An arginine, with its long arm and positively charged tip, stands out on a beta strand of the target, the bacterial UPF0102 protein ENK03_02225. Its neighbors along the strand are a mixture of polar and hydrophobic residues.

Target sequence: MNNKELAIFGEDTAAQVLTSNGYTIIERNYHSPYGEIDIICSRNGDLIFVEVKARRSHSFGEPLEAVTESKRQKIIKTAYHYLAKKDIEMPVRFDIITLDYNKISKDYSLRHIENAFLGEDY

The starting design is a 68-residue minibinder with no reliably modelled position on the target: ERERAAILEQLRAGGPNFVRLPDGSLFYVPASLRDELAEARDPAARERVYQRIIEVVLREYRNTEPLR

This is the structural model for those sequences.
Amino acid sequence: MNNKELAIFGEDTAAQVLTSNGYTIIERNYHSPYGEIDIICSRNGDLIFVEVKARRSHSFGEPLEAVTESKRQKIIKTAYHYLAKKDIEMPVRFDIITLDYNKISKDYSLRHIENAFLGEDY
Amino acid sequence: ERERAAILEQLRAGGPNFVRLPDGSLFYVPASLRDELAEARDPAARERVYQRIIEVVLREYRNTEPLR
């Protein structure tokens, strides 16, 4: 599985997991002048912006790089661009989903971090 | 220890595809470990699989904790 295929697999898998847990997928790969958001979804009256990080490893539990402050700011700005463009007034949430694909077992682990960062500090 | 006990209670309570971690995040159990659990026919075998799941979960939790 090459890097493009891994990224597609990670985002597709994240969307499937979100759907199976009662989230409604609204939009994927939303672009703005500030950046992009991998998945926009909703649940229980919240609008949720999800960043998906996927990688390959030989075993689960190897370190993943944190979402940088610069990346967080781009996501926040893009989310507010989305809200303004769609004229949406809902509570918002920013989540991270990590996927670690094991090349040997051909299995994956997935972790969903709810409220991974706050948008109010932009 | 408290983290291990909490995870173990979740696993013993019956088969969710995920475990809630101490920080509130959800860890989805890999299919290979779920298959091992399904193949474990006696309580001792099941407990050994639970311990392996706990090790993977805690290793993943430690390695991604800084994401918050």

All structures and binding outcomes here are computational estimates, and none has been measured. Each trial is compared with the parent sequence, meaning the best design up to that point.

Trial 1 introduces E60→D/P66→G, which is predicted to strengthen binding, and both changes enter the parent sequence. The binder now takes a defined position. On its third helix, D60 forms a salt bridge with target R111, while G66 only grazes target A66. The shorter acid may place its charge well, or losing proline may relieve the helix, but these effects are not separated.

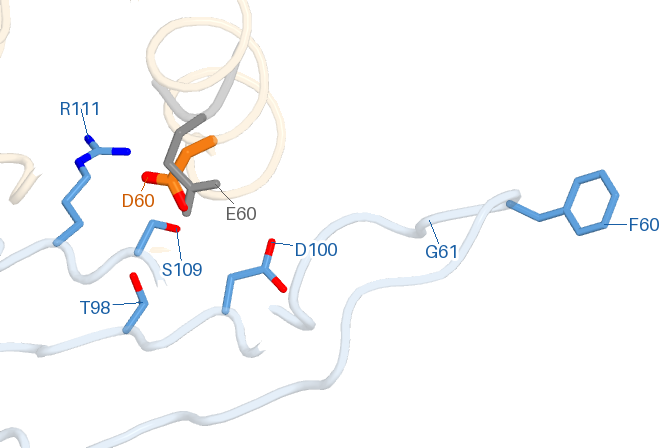
E60→D, with the old side chain gray, the new one orange and target residues blue, including F60, D100, S109 and R111. Only one of the repeated predictions is pictured each time, with dashes for its possible hydrogen bonds; only those that persist from model to model count as bonds in the text.

Trial 2, Y28→V/S32→Q, gives weaker predicted binding. In the parent sequence, Y28 on the second strand rests against target V17 and L110, hydrogen-bonds to target N21 and pairs backbones with L110. S32, on the binder's second helix, hydrogen-bonds to target D107. The variant cannot be placed reliably. Valine lacks tyrosine's reach and hydroxyl, and glutamine may be too long, so either could be responsible.

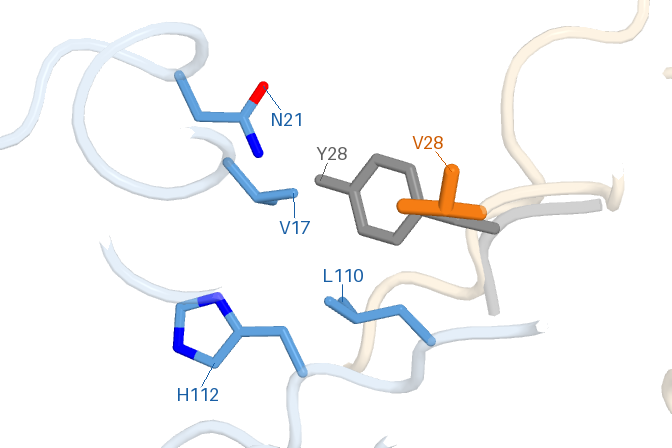
Y28→V beside target V17, N21, L110 and H112.

In trial 3, F27→L/L67→M is computed to be unfavorable. Beforehand, binder F27 lies against target S109, and L67 on the third helix nestles among target K53, A66, I96 and I113. Afterward, the binding arrangement is uncertain. Both replacements are hydrophobic, which suggests that shape also matters at one or both positions.

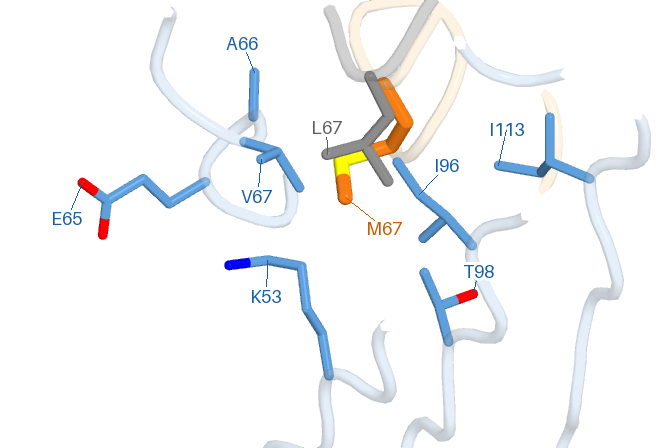
L67→M among target residues including K53, A66, I96 and I113.

Trial 4 makes the single change D35→R, and predicted binding is about the same. Neither residue keeps contact with the target from this spot on the second helix, which may explain why charge reversal is tolerated. The parent sequence stays as it is.

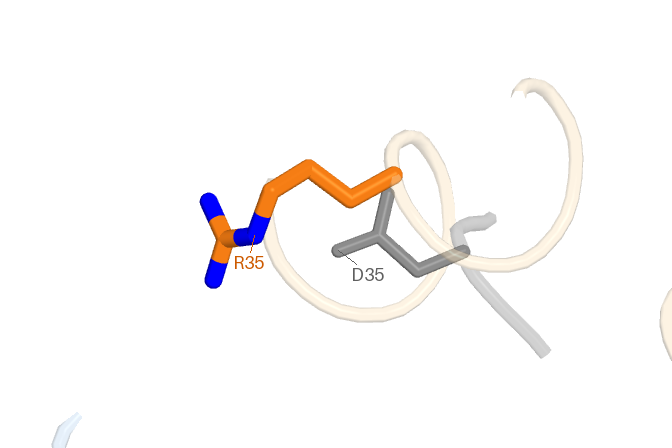
D35→R, with no target residue near enough to draw.

F27→M, in trial 5, is predicted to weaken binding. Methionine leans on target R111, whereas the ring lay on S109. Binder D60 exchanges its salt bridge with R111 for a hydrogen bond to S109, binder P30 loses touch with S109, and binder T64 gains contacts with R111. A flexible chain seems to hold this region together less well than the ring.

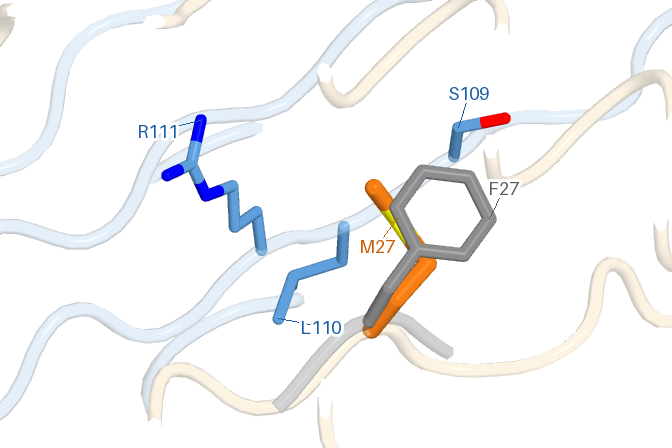
F27→M alongside target S109, L110 and R111.

With L21→W/L67→F in trial 6, predicted binding is much weaker. L21, on the binder's first strand, normally lies against target R111, while L67 occupies the patch around target I96 and I113. With both enlarged, no dependable complex emerges. Crowding is a plausible cause, though it cannot be assigned to either position.

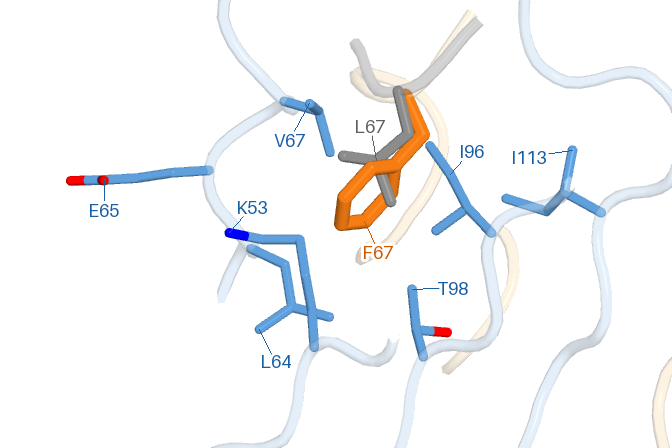
L67→F with target residues including K53, V67, I96 and I113.

Trial 7, V57→A, is computed to be favorable, and alanine is carried forward. This position on the third helix has no lasting target contact before or after, so the contacts do not explain the gain. Alanine generally suits a helix better than valine, which may help here.

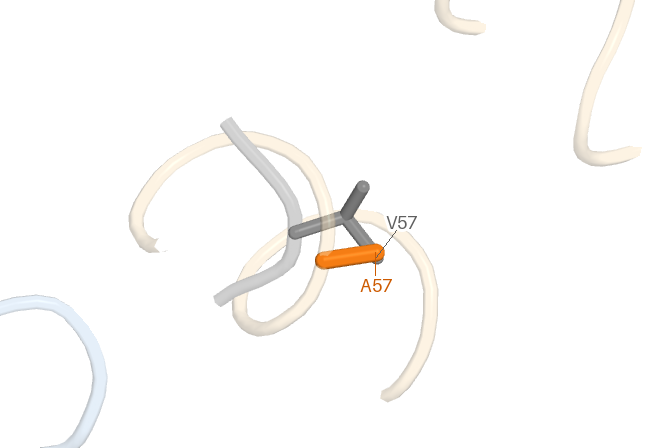
V57→A, with no target residue within drawing range.

In trial 8, P30→N weakens predicted binding. The proline, in a binder loop, fits against target F60, Y108 and S109. Asparagine instead touches target D107 and Y108 and hydrogen-bonds to the Y108 backbone. That bond apparently does not make up for the nonpolar ring's fit against F60 and S109.

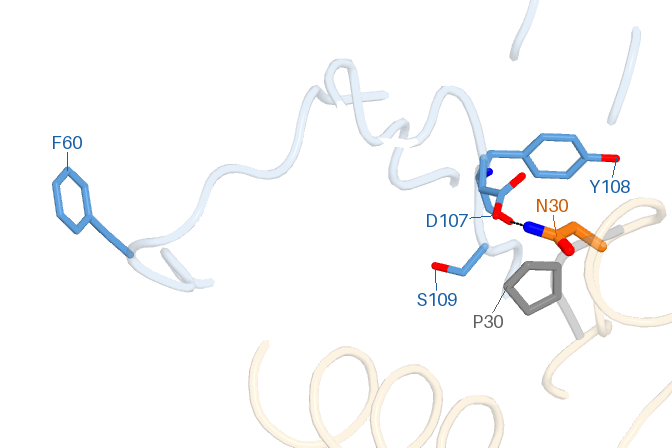
P30→N near target F60, D107, Y108 and S109.

Trial 9 combines E1→D/F27→Y, and predicted binding is stronger, so both join the parent sequence. The binder's first residue makes no stable target contact in either form. Tyrosine preserves the ring's contact with target S109, and binder D60 gains a backbone hydrogen bond with target R111. Location makes Y27 the more tempting explanation, but its contribution is not isolated.

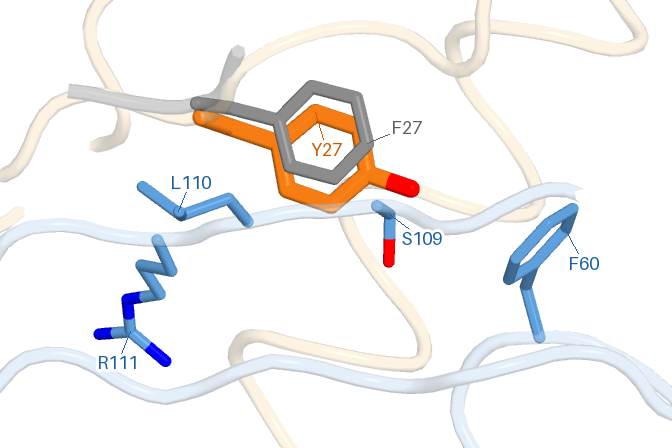
F27→Y next to target F60, S109, L110 and R111.

The pair in trial 10, N17→F/E39→A, is computed to be unfavorable. Binder position 17 lies in a loop and position 39 in the second helix. Neither engages the target before or after, leaving the decline unexplained by contacts.

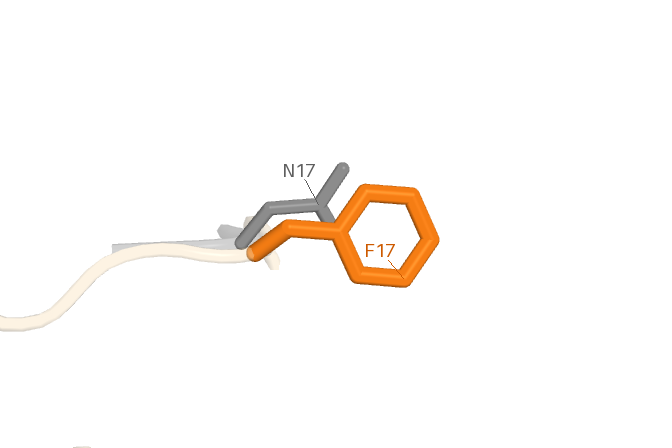
N17→F, with no target residue close enough to show.

Trial 11, A6→E, leaves predicted binding essentially unchanged and is not kept. This position on the first helix stays outside the interface. Elsewhere, binder D60 loses its backbone hydrogen bond with target R111, binder L67 its contact with target A66, and binder R68 its hydrogen bond to the backbone of target N115. These particular contacts appear to be dispensable.

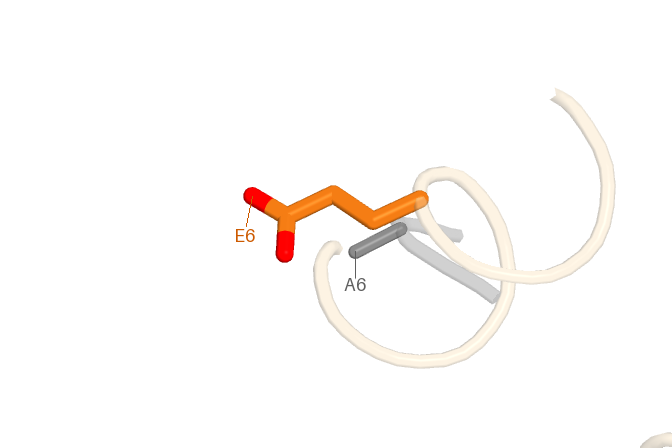
A6→E, too far from the target for any of its residues to appear.

In trial 12, N17→F alone is predicted to weaken binding. Again neither residue holds a target contact. The bond from binder R68 to target N115 disappears, but it also does so in trial 11 without a penalty. Perhaps asparagine supports a loop conformation that phenylalanine adopts less readily.

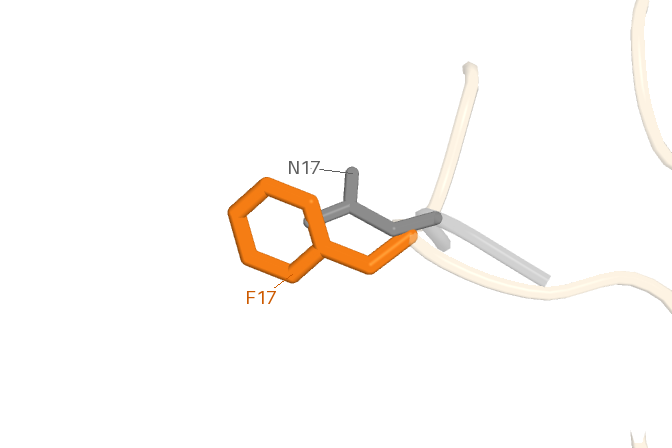
N17→F as a single change, with no target residue in range.

Trial 13 brings T64→L/L67→R, and predicted binding is far weaker. Binder T64 touches target L64 and hydrogen-bonds to target R111, whereas its replacement merely rests against R111. Arginine at 67 gives up the leucine's contacts with target K53, A66, I96 and I113. Binder D60 also loses its links to R111, and binder N63 its contact with target E62. Removing a hydroxyl and bringing charge to a largely hydrophobic patch could both contribute.

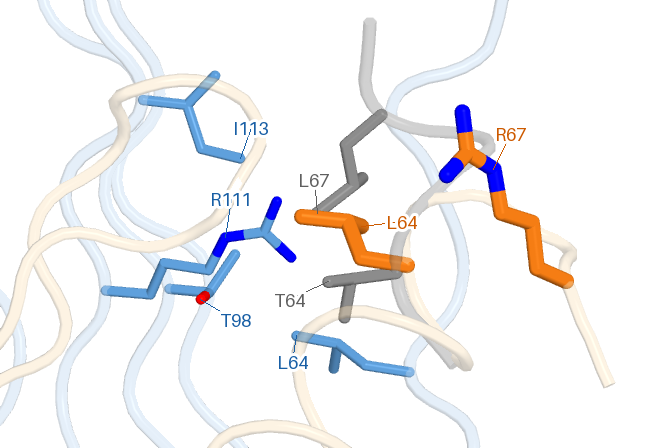
T64→L/L67→R, with the old binder overlaid on the new pose, near target L64, T98, R111 and I113.

Y27→K, the change in trial 14, is computed to be strongly unfavorable. The ring that lay on target S109 is gone, and the binder no longer has a dependable placement. Lysine offers no flat surface, and its positive charge may be unwelcome near target R111.

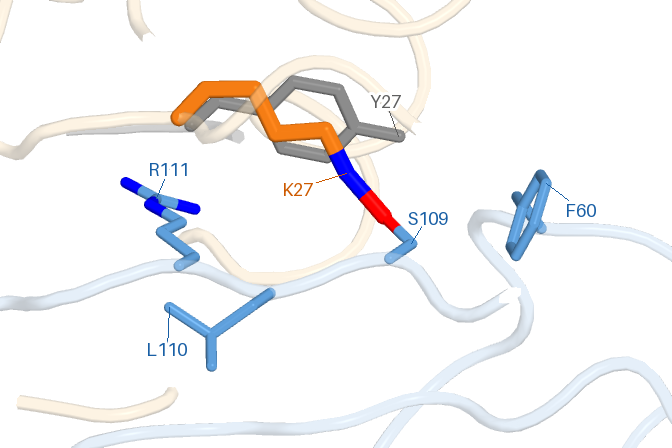
Y27→K beside target F60, S109, L110 and R111.

In trial 15, F18→P/D35→R is predicted to strengthen binding, and both changes are retained. Neither position contacts the target steadily, before or after, and binder D60 loses its backbone hydrogen bond with target R111, so contacts offer no explanation. Since D35→R alone is neutral in an earlier parent sequence, proline is the likelier contributor, perhaps by stiffening its loop.

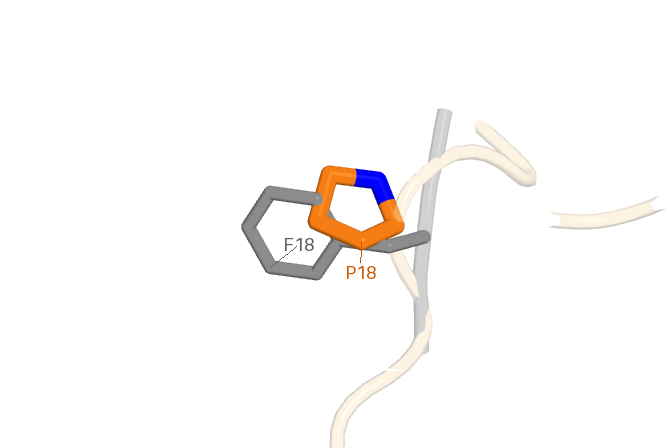
F18→P, with no target residue near enough to include.

Trial 16, Y27→H, makes predicted binding much weaker. Where tyrosine sits against target S109, histidine only brushes S109 and L110. Binder Y61 and T64 gain packing against target R111, and T64 against target T98, but the D60 salt bridge breaks. Taken with methionine and lysine, this smaller, more polar ring suggests that position 27 prefers a six-membered aromatic ring.

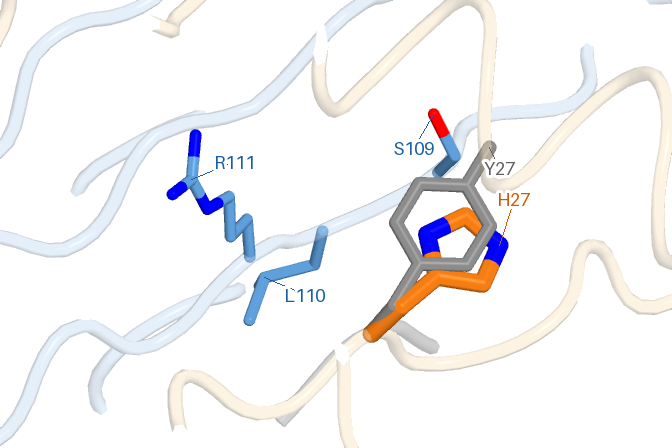
Y27→H alongside target S109, L110 and R111.

For trial 17, Q10→F/P30→K is computed to be highly unfavorable. Binder position 10, on the first helix, remains out of contact. Lysine at 30 touches target D107 and Y108 but loses proline's contacts with F60 and S109. Binder Y27 gains a hydrogen bond to S109, while the D60 salt bridge is lost. The resemblance to P30→N points toward the missing proline, although Q10→F may share the blame.

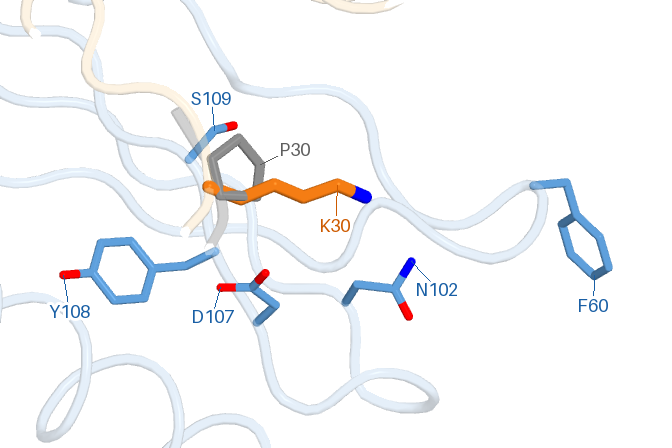
P30→K among target F60, N102, D107, Y108 and S109.

The best design overall comes from trial 15: DRERAAILEQLRAGGPNPVRLPDGSLYYVPASLRRELAEARDPAARERVYQRIIEVALRDYRNTEGLR

It carries E1→D/F18→P/F27→Y/D35→R/V57→A/E60→D/P66→G. Its predicted binding is far stronger than that of the starting design, and its interface is modelled with confidence.

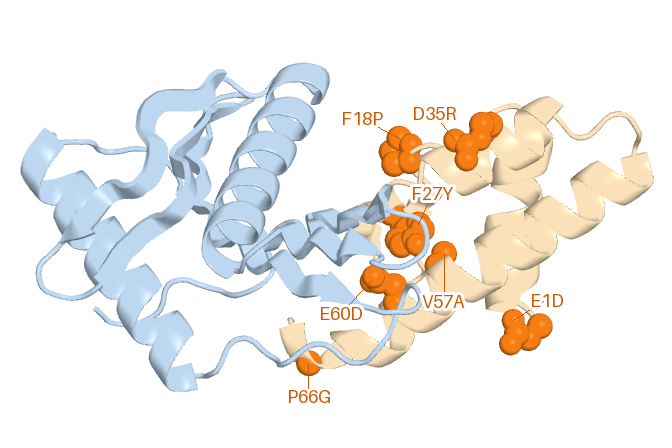
The final complex, with the target pale blue, the binder pale orange and side chains that differ from the start as orange spheres.

The predictions favor a binder that pairs a strand with the target's, joining the backbones of binder L26 and Y28 to target H112 and L110. They prefer tyrosine or phenylalanine at 27, against target S109, and proline at 30, against target F60, Y108 and S109. Binder Y28 and S32, tested only together, supply hydroxyl-bearing side chains that meet target N21 and D107.

Around target R111, the favored design places the acids D23 and D60, the hydroxyls of S25 and T64, and the nonpolar L21. Binder L67 provides a medium-sized hydrophobic side chain for the patch at target K53, A66 and I113. Several of these roles rest on modelled contacts or paired changes alone. Away from the interface, the predictions favor alanine at 57, asparagine at 17 and probably proline at 18.

The changes to avoid, by these predictions, are flexible chains or histidine at 27 and polar replacements for P30. Every pair that replaces L67 also fares worse, as does every variant seen to lose the salt bridge between binder D60 and target R111, even when new contacts form elsewhere.